Q: What is the target, and where does the binder sit?

A: It is a bacterial antibiotic biosynthesis monooxygenase, or one domain of it. The 94-residue minibinder lays its third and fourth helices against a largely helical surface bordered by loops and strands. All structures and outcomes here are computed predictions, not experimental findings.

Q: Here is the target: MLVIAGTIPIKPEKRQEAQQLARVLETETRKEPGCLMYTFYADQTDPNLFFIFEEWDSEEALQKHFQTEHMKKFMQQAPSLLAGKLSAKKYTVSAAAPL

And the starting binder: GLTPEQREARRKARDIIEFLRQLRREAGPEGNFTDEDFEELRRIIQDAAESLSMLLSMIVGYFAFIRREYEAGVSAAKILRDIKPAKLAFEAKQ

Predicted starting complex, target first:
């Protein structure tokens, strides 16, 4: 299982557009085989700092995700929305259980 | 010597850069993709491969999709015009 966690700084004047794109990405990505979780959040202190949290059942599923049309569109649209650099980490996890 | 992972990453980078050159040759000036655009993107791809960064995985996926578009008949010129804004998303990791 893989976890992806990242921060996405958004231009203040583009926040609504970024929220709309995020909703599209959530909707389409959650349909993908092997997507266990895919959700955007906003920082409580800075609402223009988005956070993405993803869970994937395999590396293969994640690689196919990067090949999708909605990810291509994200790559094309993101530069006009970003206030700074994307930052993300991939965690390879052996198990996950409720706390 | 390089590890298997390092060799594969460099192979993927070379394949993408060669595909980009092919698109440029085919599109000519209609691609609106300058020598500076090419060198900037090439550097981003090579750096991602050398650092084994997750950015390389995103770049590989993006180019796999546009290769499918190309094979389906989308013109090289249109593909190159679409790549230009995507460069900034790749740069945001750096």
């Amino acid at each position: 299982m893989l976890v992806i966690a990242g921060t996405i700084p958004i231009k203040p004047e583009k926040r609504q557009e970024a929220q709309q794109l995020a909703r599209v990405l959530e909707t389409e990505t959650r349909k993908e085989p092997g997507c266990l979780m895919y959700t955007f959040y906003a920082d409580q202190t800075d609402p223009n700092l988005f956070f993405i949290f993803e869970e994937w059942d395999s590396e293969e599923a994640l690689q196919k995700h990067f090949q999708t049309e909605h990810m291509k569109k994200f790559m094309q649209q993101a530069p006009s929305l970003l206030a700074g650099k994307l930052s993300a980490k991939k965690y390879t996890v052996s198990a996950a259980a409720p706390l | 010597g390089l590890t298997p992972e390092q060799r594969e990453a460099r192979r993927k980078a070379r394949d993408i850069i060669e595909f980009l050159r092919q698109l440029r040759r085919e599109a000519g000036p209609e691609g609106n993709f300058t020598d500076e655009d090419f060198e900037e993107l090439r550097r981003i791809i090579q750096d991602a491969a050398e650092s084994l960064s997750m950015l390389l995985s995103m770049i590989v996926g993006y180019f796999a999709f546009i290769r499918r578009e190309y094979e389906a008949g989308v013109s090289a010129a249109k593909i190159l015009r679409d790549i230009k804004p995507a460069k900034l998303a790749f740069e945001a990791k750096q």

Each mutant is built on the best design so far, the reference, and compared with it. Binder F65, on helix 3, touches target Q67, T68, E69 and K72. What would you expect from F65H?

A: Expect roughly unchanged binding, so the reference stays. Histidine hydrogen-bonds to target Q67 and E69, but the two chains' E69 residues come close, perhaps offsetting that.

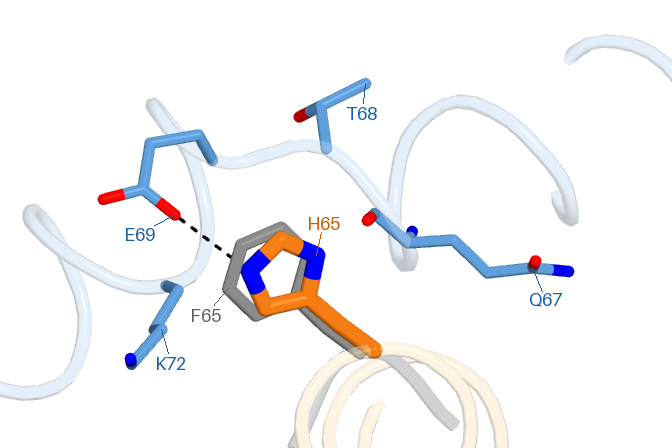
F65H near target Q67, T68, E69 and K72, with the old side chain gray, the new orange and target residues blue. Dashes in these pictures mark polar contacts in a single prediction; the text follows the consensus of the predictions, so the two can differ.

Q: Binder R68 hydrogen-bonds to target Q67, and L88, on helix 4, rests on target P79. Would R68N with L88P make the binder better?

A: Probably not; predicted binding looks unchanged, and neither is kept. Asparagine loses the hydrogen bonds while proline still meets P79, suggesting those bonds are dispensable here.

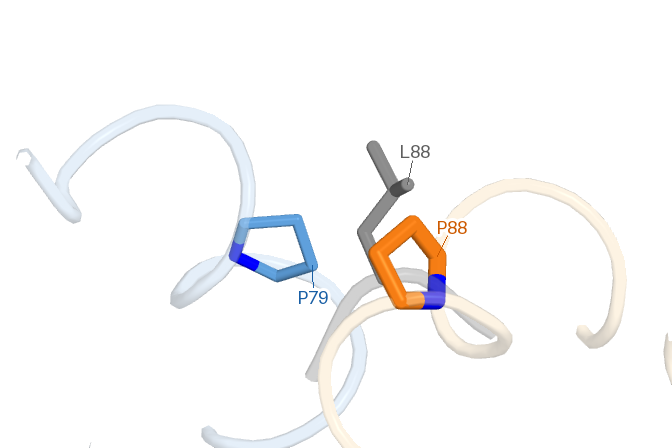
L88P beside target P79.

Q: Binder M54, on helix 3, grazes target I4 and K90, and the terminal Q94 makes a backbone hydrogen bond to target K85. Is M54G with Q94M better, worse or a tie?

A: A predicted tie, so neither is kept. Glycine loses contact, while methionine reaches target F74 and L86. Loss and gain may cancel.

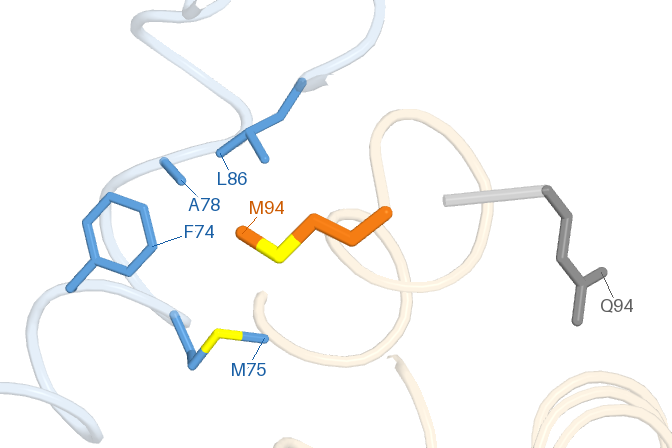
Q94M near target F74, M75, A78 and L86, with the old binder overlaid on the new pose.

Q: Binder M58, on helix 3, lies against target F66 and M75, while D82, on helix 4, brushes target K72 and Q76. What should M58D with D82L do?

A: Expect far weaker binding, with no reliable placement on the target. Burying a charge against nonpolar residues is a plausible cause, though neither mutation is isolated.

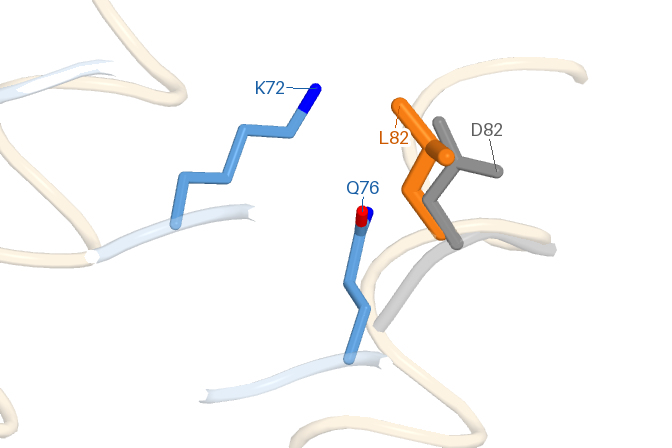
D82L near target K72 and Q76, overlaid on the earlier pose.

Q: Binder A89, on helix 4, touches target M75 and P79. Would A89F help?

A: Probably, yes: the predicted gain is large, and this becomes the reference. The ring reaches target F74, A78 and L86 too, apparently filling a hydrophobic pocket that alanine leaves open. Binder Y62 also gains a hydrogen bond to target Q76.

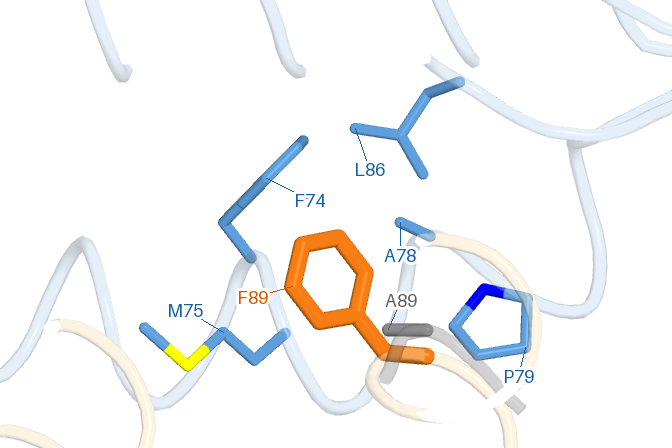
A89F among target F74, M75, A78, P79 and L86.

Q: Next door, binder F90 leans on target M75. How would you tag F90N?

A: Far worse, by prediction. Asparagine makes no lasting contact, and hydrogen bonds to target Q63 and Q76 disappear elsewhere. The ring probably both covers M75 and helps seat the binder.

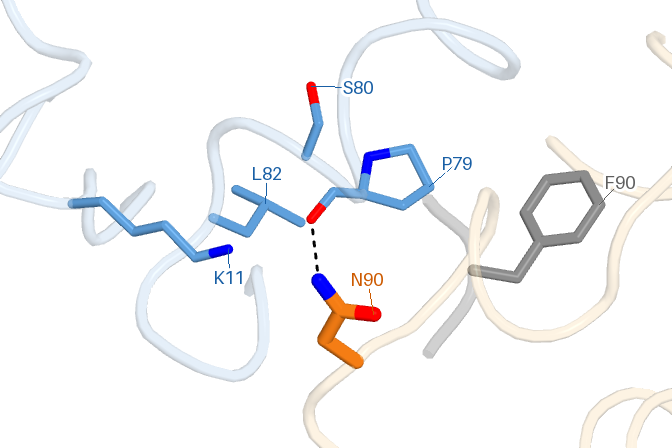
F90N with target K11, P79, S80 and L82, the old binder overlaid on the new pose.

Q: Binder F65 touches target Q67 through E69 and K72, R68 hydrogen-bonds to that Q67, and binder E69 forms a salt bridge with that K72. What do you expect of F65W, R68M and E69K together?

A: Expect far weaker binding, with no dependable complex. Lysine may repel target K72, but tryptophan's bulk or the missing arginine could also contribute.

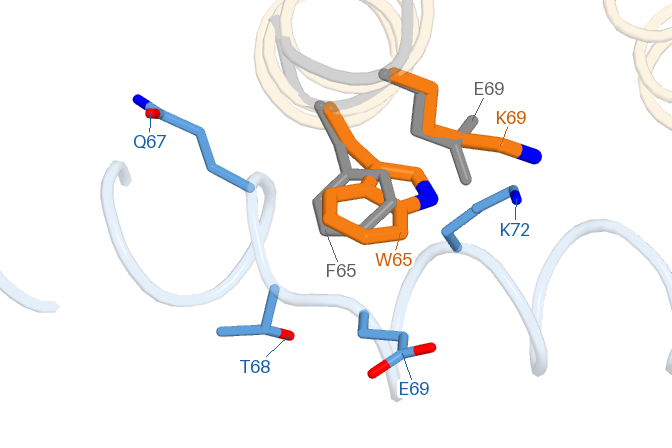
F65W and E69K near target Q67, T68, E69 and K72, overlaid on the earlier pose.

Q: Binder D82 now has a backbone hydrogen bond to target Q76, and F89 occupies the pocket. Would D82N with F89A improve things?

A: Probably not; the prediction is far worse, and the binder's placement is uncertain. Emptying the pocket likely hurts, but the starting design docks with alanine there, so D82N may matter too.

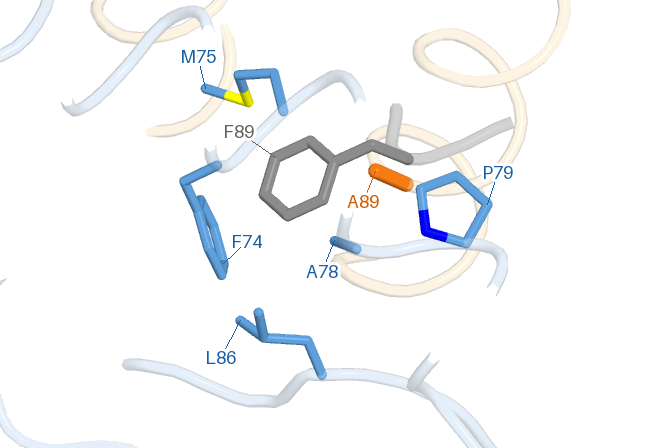
F89A among target F74, M75, A78, P79 and L86.

Q: On helix 3, binder S57 hydrogen-bonds to target Q63 and touches target F66, while binder I66 meets target K72. Better, worse or tie for S57F with I66D?

A: Much worse in the prediction, with no convincing bound arrangement. Phenylalanine may crowd the interface, or aspartate may spoil packing along the lysine's carbon chain.

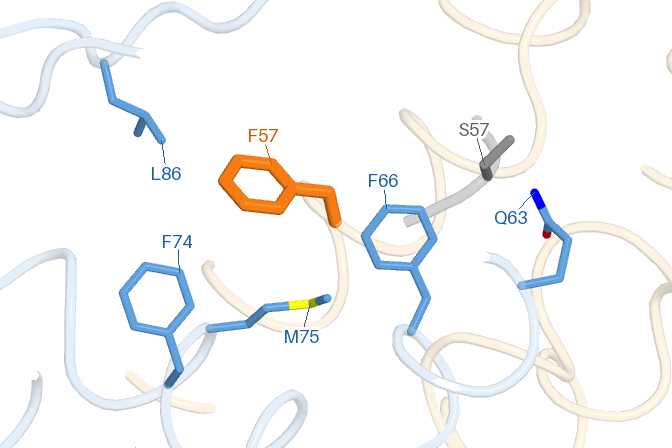
S57F near target Q63, F66, F74, M75 and L86, overlaid on the earlier pose.

Q: In the A89F reference, binder M54, L88 and K93 touch target K90, P79 and L86, respectively. What would M54L, L88P and K93M do?

A: Expect stronger binding, probably; all three enter the reference. Leucine settles against target I4, F66 and A88, while the other two keep their partners. Binder D82 gains a salt bridge to target K72, and binder A92 a backbone hydrogen bond with target L86. Leucine's hydrophobic fit may explain the gain, but its share is not isolated.

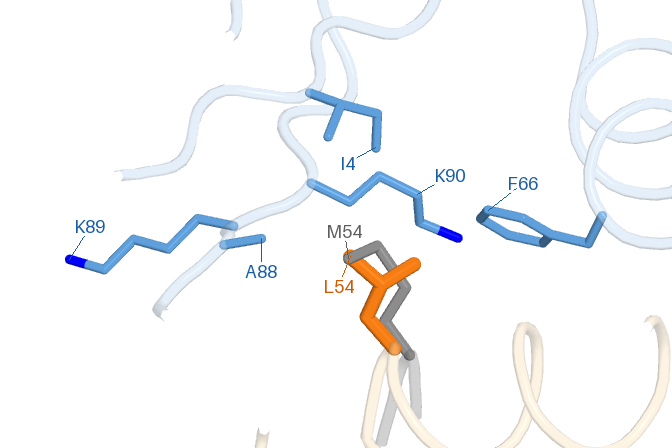
M54L near target I4, F66, A88, K89 and K90.

Q: Binder S57 touches target F66, D82 bonds to target K72 and Q76, and F90 covers target M75. Would S57M, D82E and F90R make a better binder?

A: Probably not; predicted binding is far weaker. Methionine adds target L62 and Q63, glutamate keeps only the salt bridge, and arginine loses contact. As with F90N, a polar replacement at 90 is the likeliest culprit.

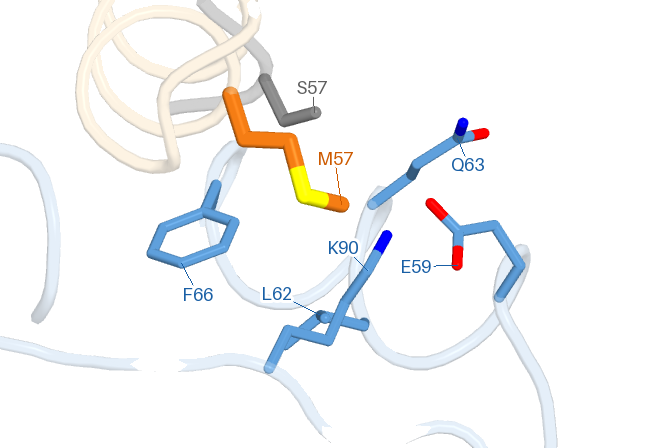
S57M near target E59, L62, Q63, F66 and K90.

Q: Binder F89 contacts target F74, M75, A78, P79 and L86. Which tag fits F89I?

A: Worse, as modelled. Isoleucine misses F74 and A78, suggesting that this pocket needs reach as well as hydrophobicity.

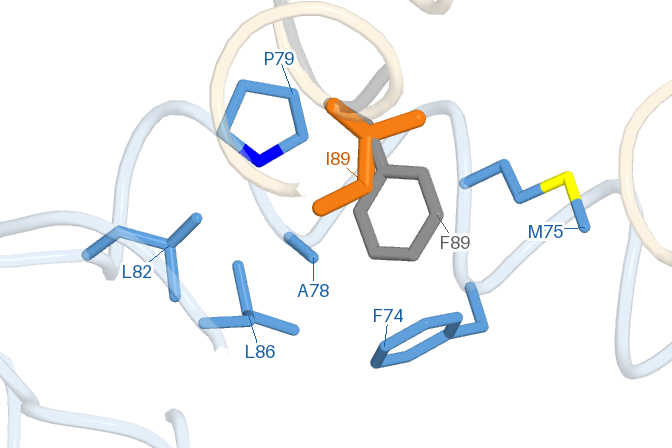
F89I among target F74, M75, A78, P79, L82 and L86.

Q: Binder I66 lies along target K72. What would you expect from I66L?

A: Expect about the same binding, so isoleucine stays. Leucine keeps that contact, probably because its size and chemistry are similar.

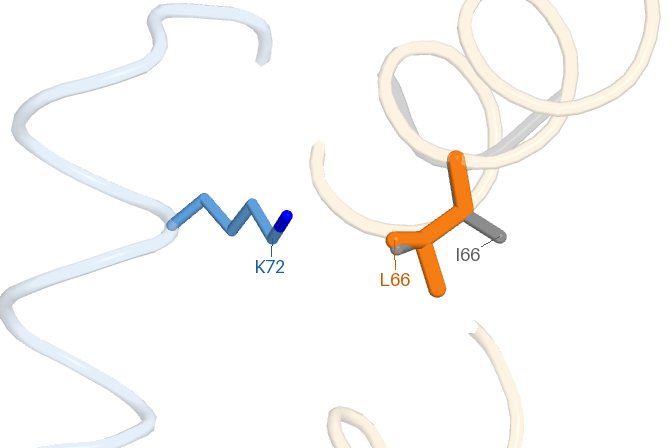
I66L beside target K72.

Q: Binder Y62, on helix 3, touches target K72 and M75 and hydrogen-bonds to target Q76. Binder F65 still spans target Q67 through E69 and K72. Would Y62F with F65L help?

A: Probably, yes; predicted binding improves, and both join the reference. F62 loses the Q76 bond but keeps its packing and gains a backbone hydrogen bond with target F66. L65 touches only target Q67 and K72. The smaller pair may let the helix sit closer, though neither can be credited alone.

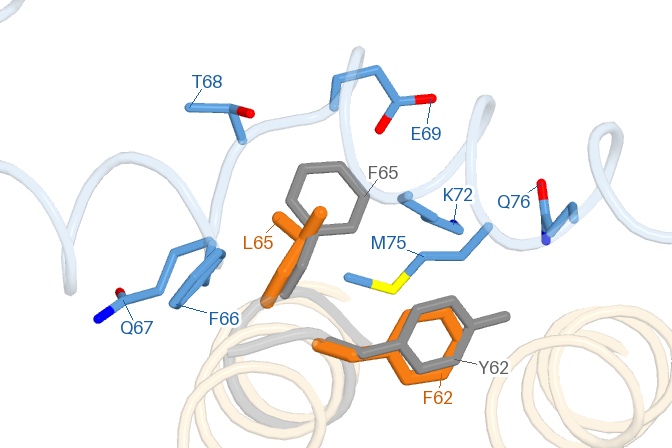
F65L and Y62F near target F66, Q67, K72, M75 and Q76.

Q: Binder M58 and F62 both contact target F66 and M75, and F62 also meets target K72. Is M58L with F62E better, worse or a tie?

A: Far worse, by prediction. Leucine retains only F66, glutamate only M75, and binder I66 loses target K72. A charge beside M75 and thinner hydrophobic cover may both hurt.

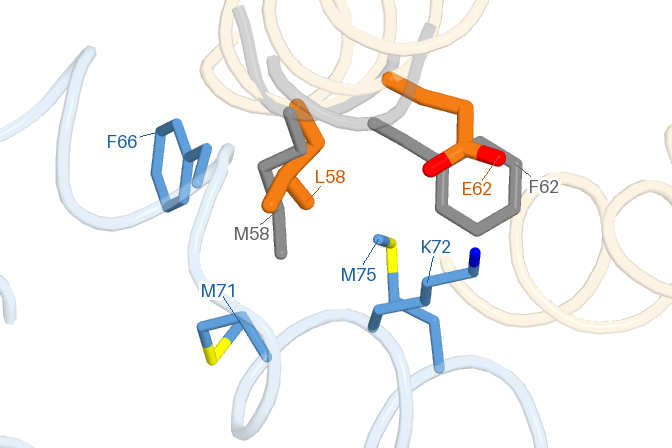
F62E and M58L near target F66, M71, K72 and M75.

Q: Binder Q22 and D37, on helices 1 and 2, have no lasting target contact, while R68 hydrogen-bonds to target Q67. What should Q22E, D37I and R68N do?

A: Expect much weaker binding, without a trustworthy docked structure. The contacts do not explain this, since an earlier mutant tolerates R68N.

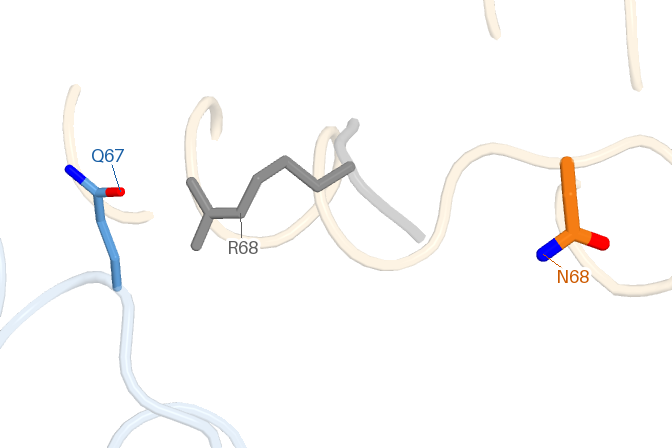
R68N beside target Q67, overlaid on the earlier pose.

Q: Given that same bond to target Q67, would R68K alone improve the binder?

A: Probably not; predicted binding looks unchanged, and arginine stays. Lysine only skims Q67, again suggesting that the bond contributes little.

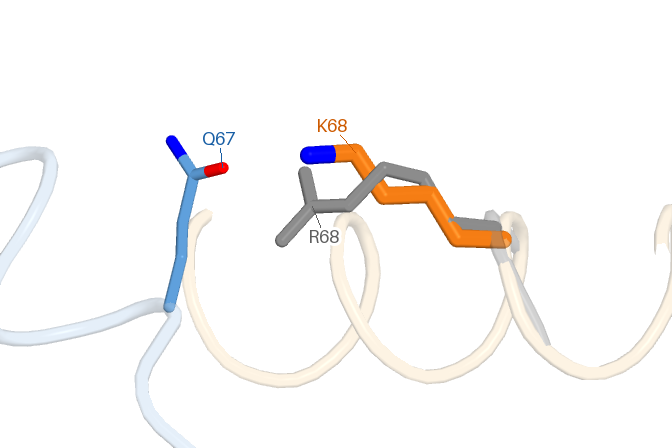
R68K beside target Q67.

Q: Which design comes out best?

A: The one carrying M54L, Y62F, F65L, L88P, A89F and K93M, predicted to bind far better than the start, with a confidently modelled interface: GLTPEQREARRKARDIIEFLRQLRREAGPEGNFTDEDFEELRRIIQDAAESLSLLLSMIVGFFALIRREYEAGVSAAKILRDIKPAKPFFEAMQ

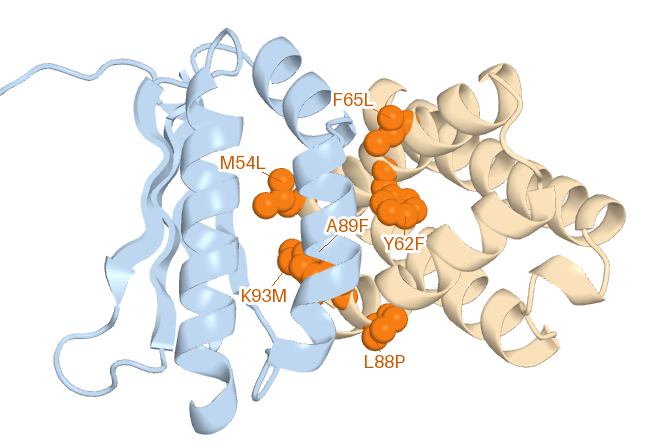
The final complex, target pale blue and binder pale orange, with side chains that differ from the start as orange spheres.

Q: What does this target want from a binder?

A: The predictions favor hydrophobic cover around target F66, F74, M75 and L86. On binder helix 4, that means phenylalanine at 89 to fill the pocket and at 90 against target M75. On helix 3, they favor L54, M58, F62 and L65, though that evidence comes from combined mutations, plus isoleucine or leucine at 66. Binder E69 and D82 offer acidic partners to target K72, while 68 and 88 seem more forgiving.

They argue against shrinking 89 or making 90 polar. Less certainly, they also disfavor acids at 58, 62 or 66, bulk at 57, and a positive charge at 69.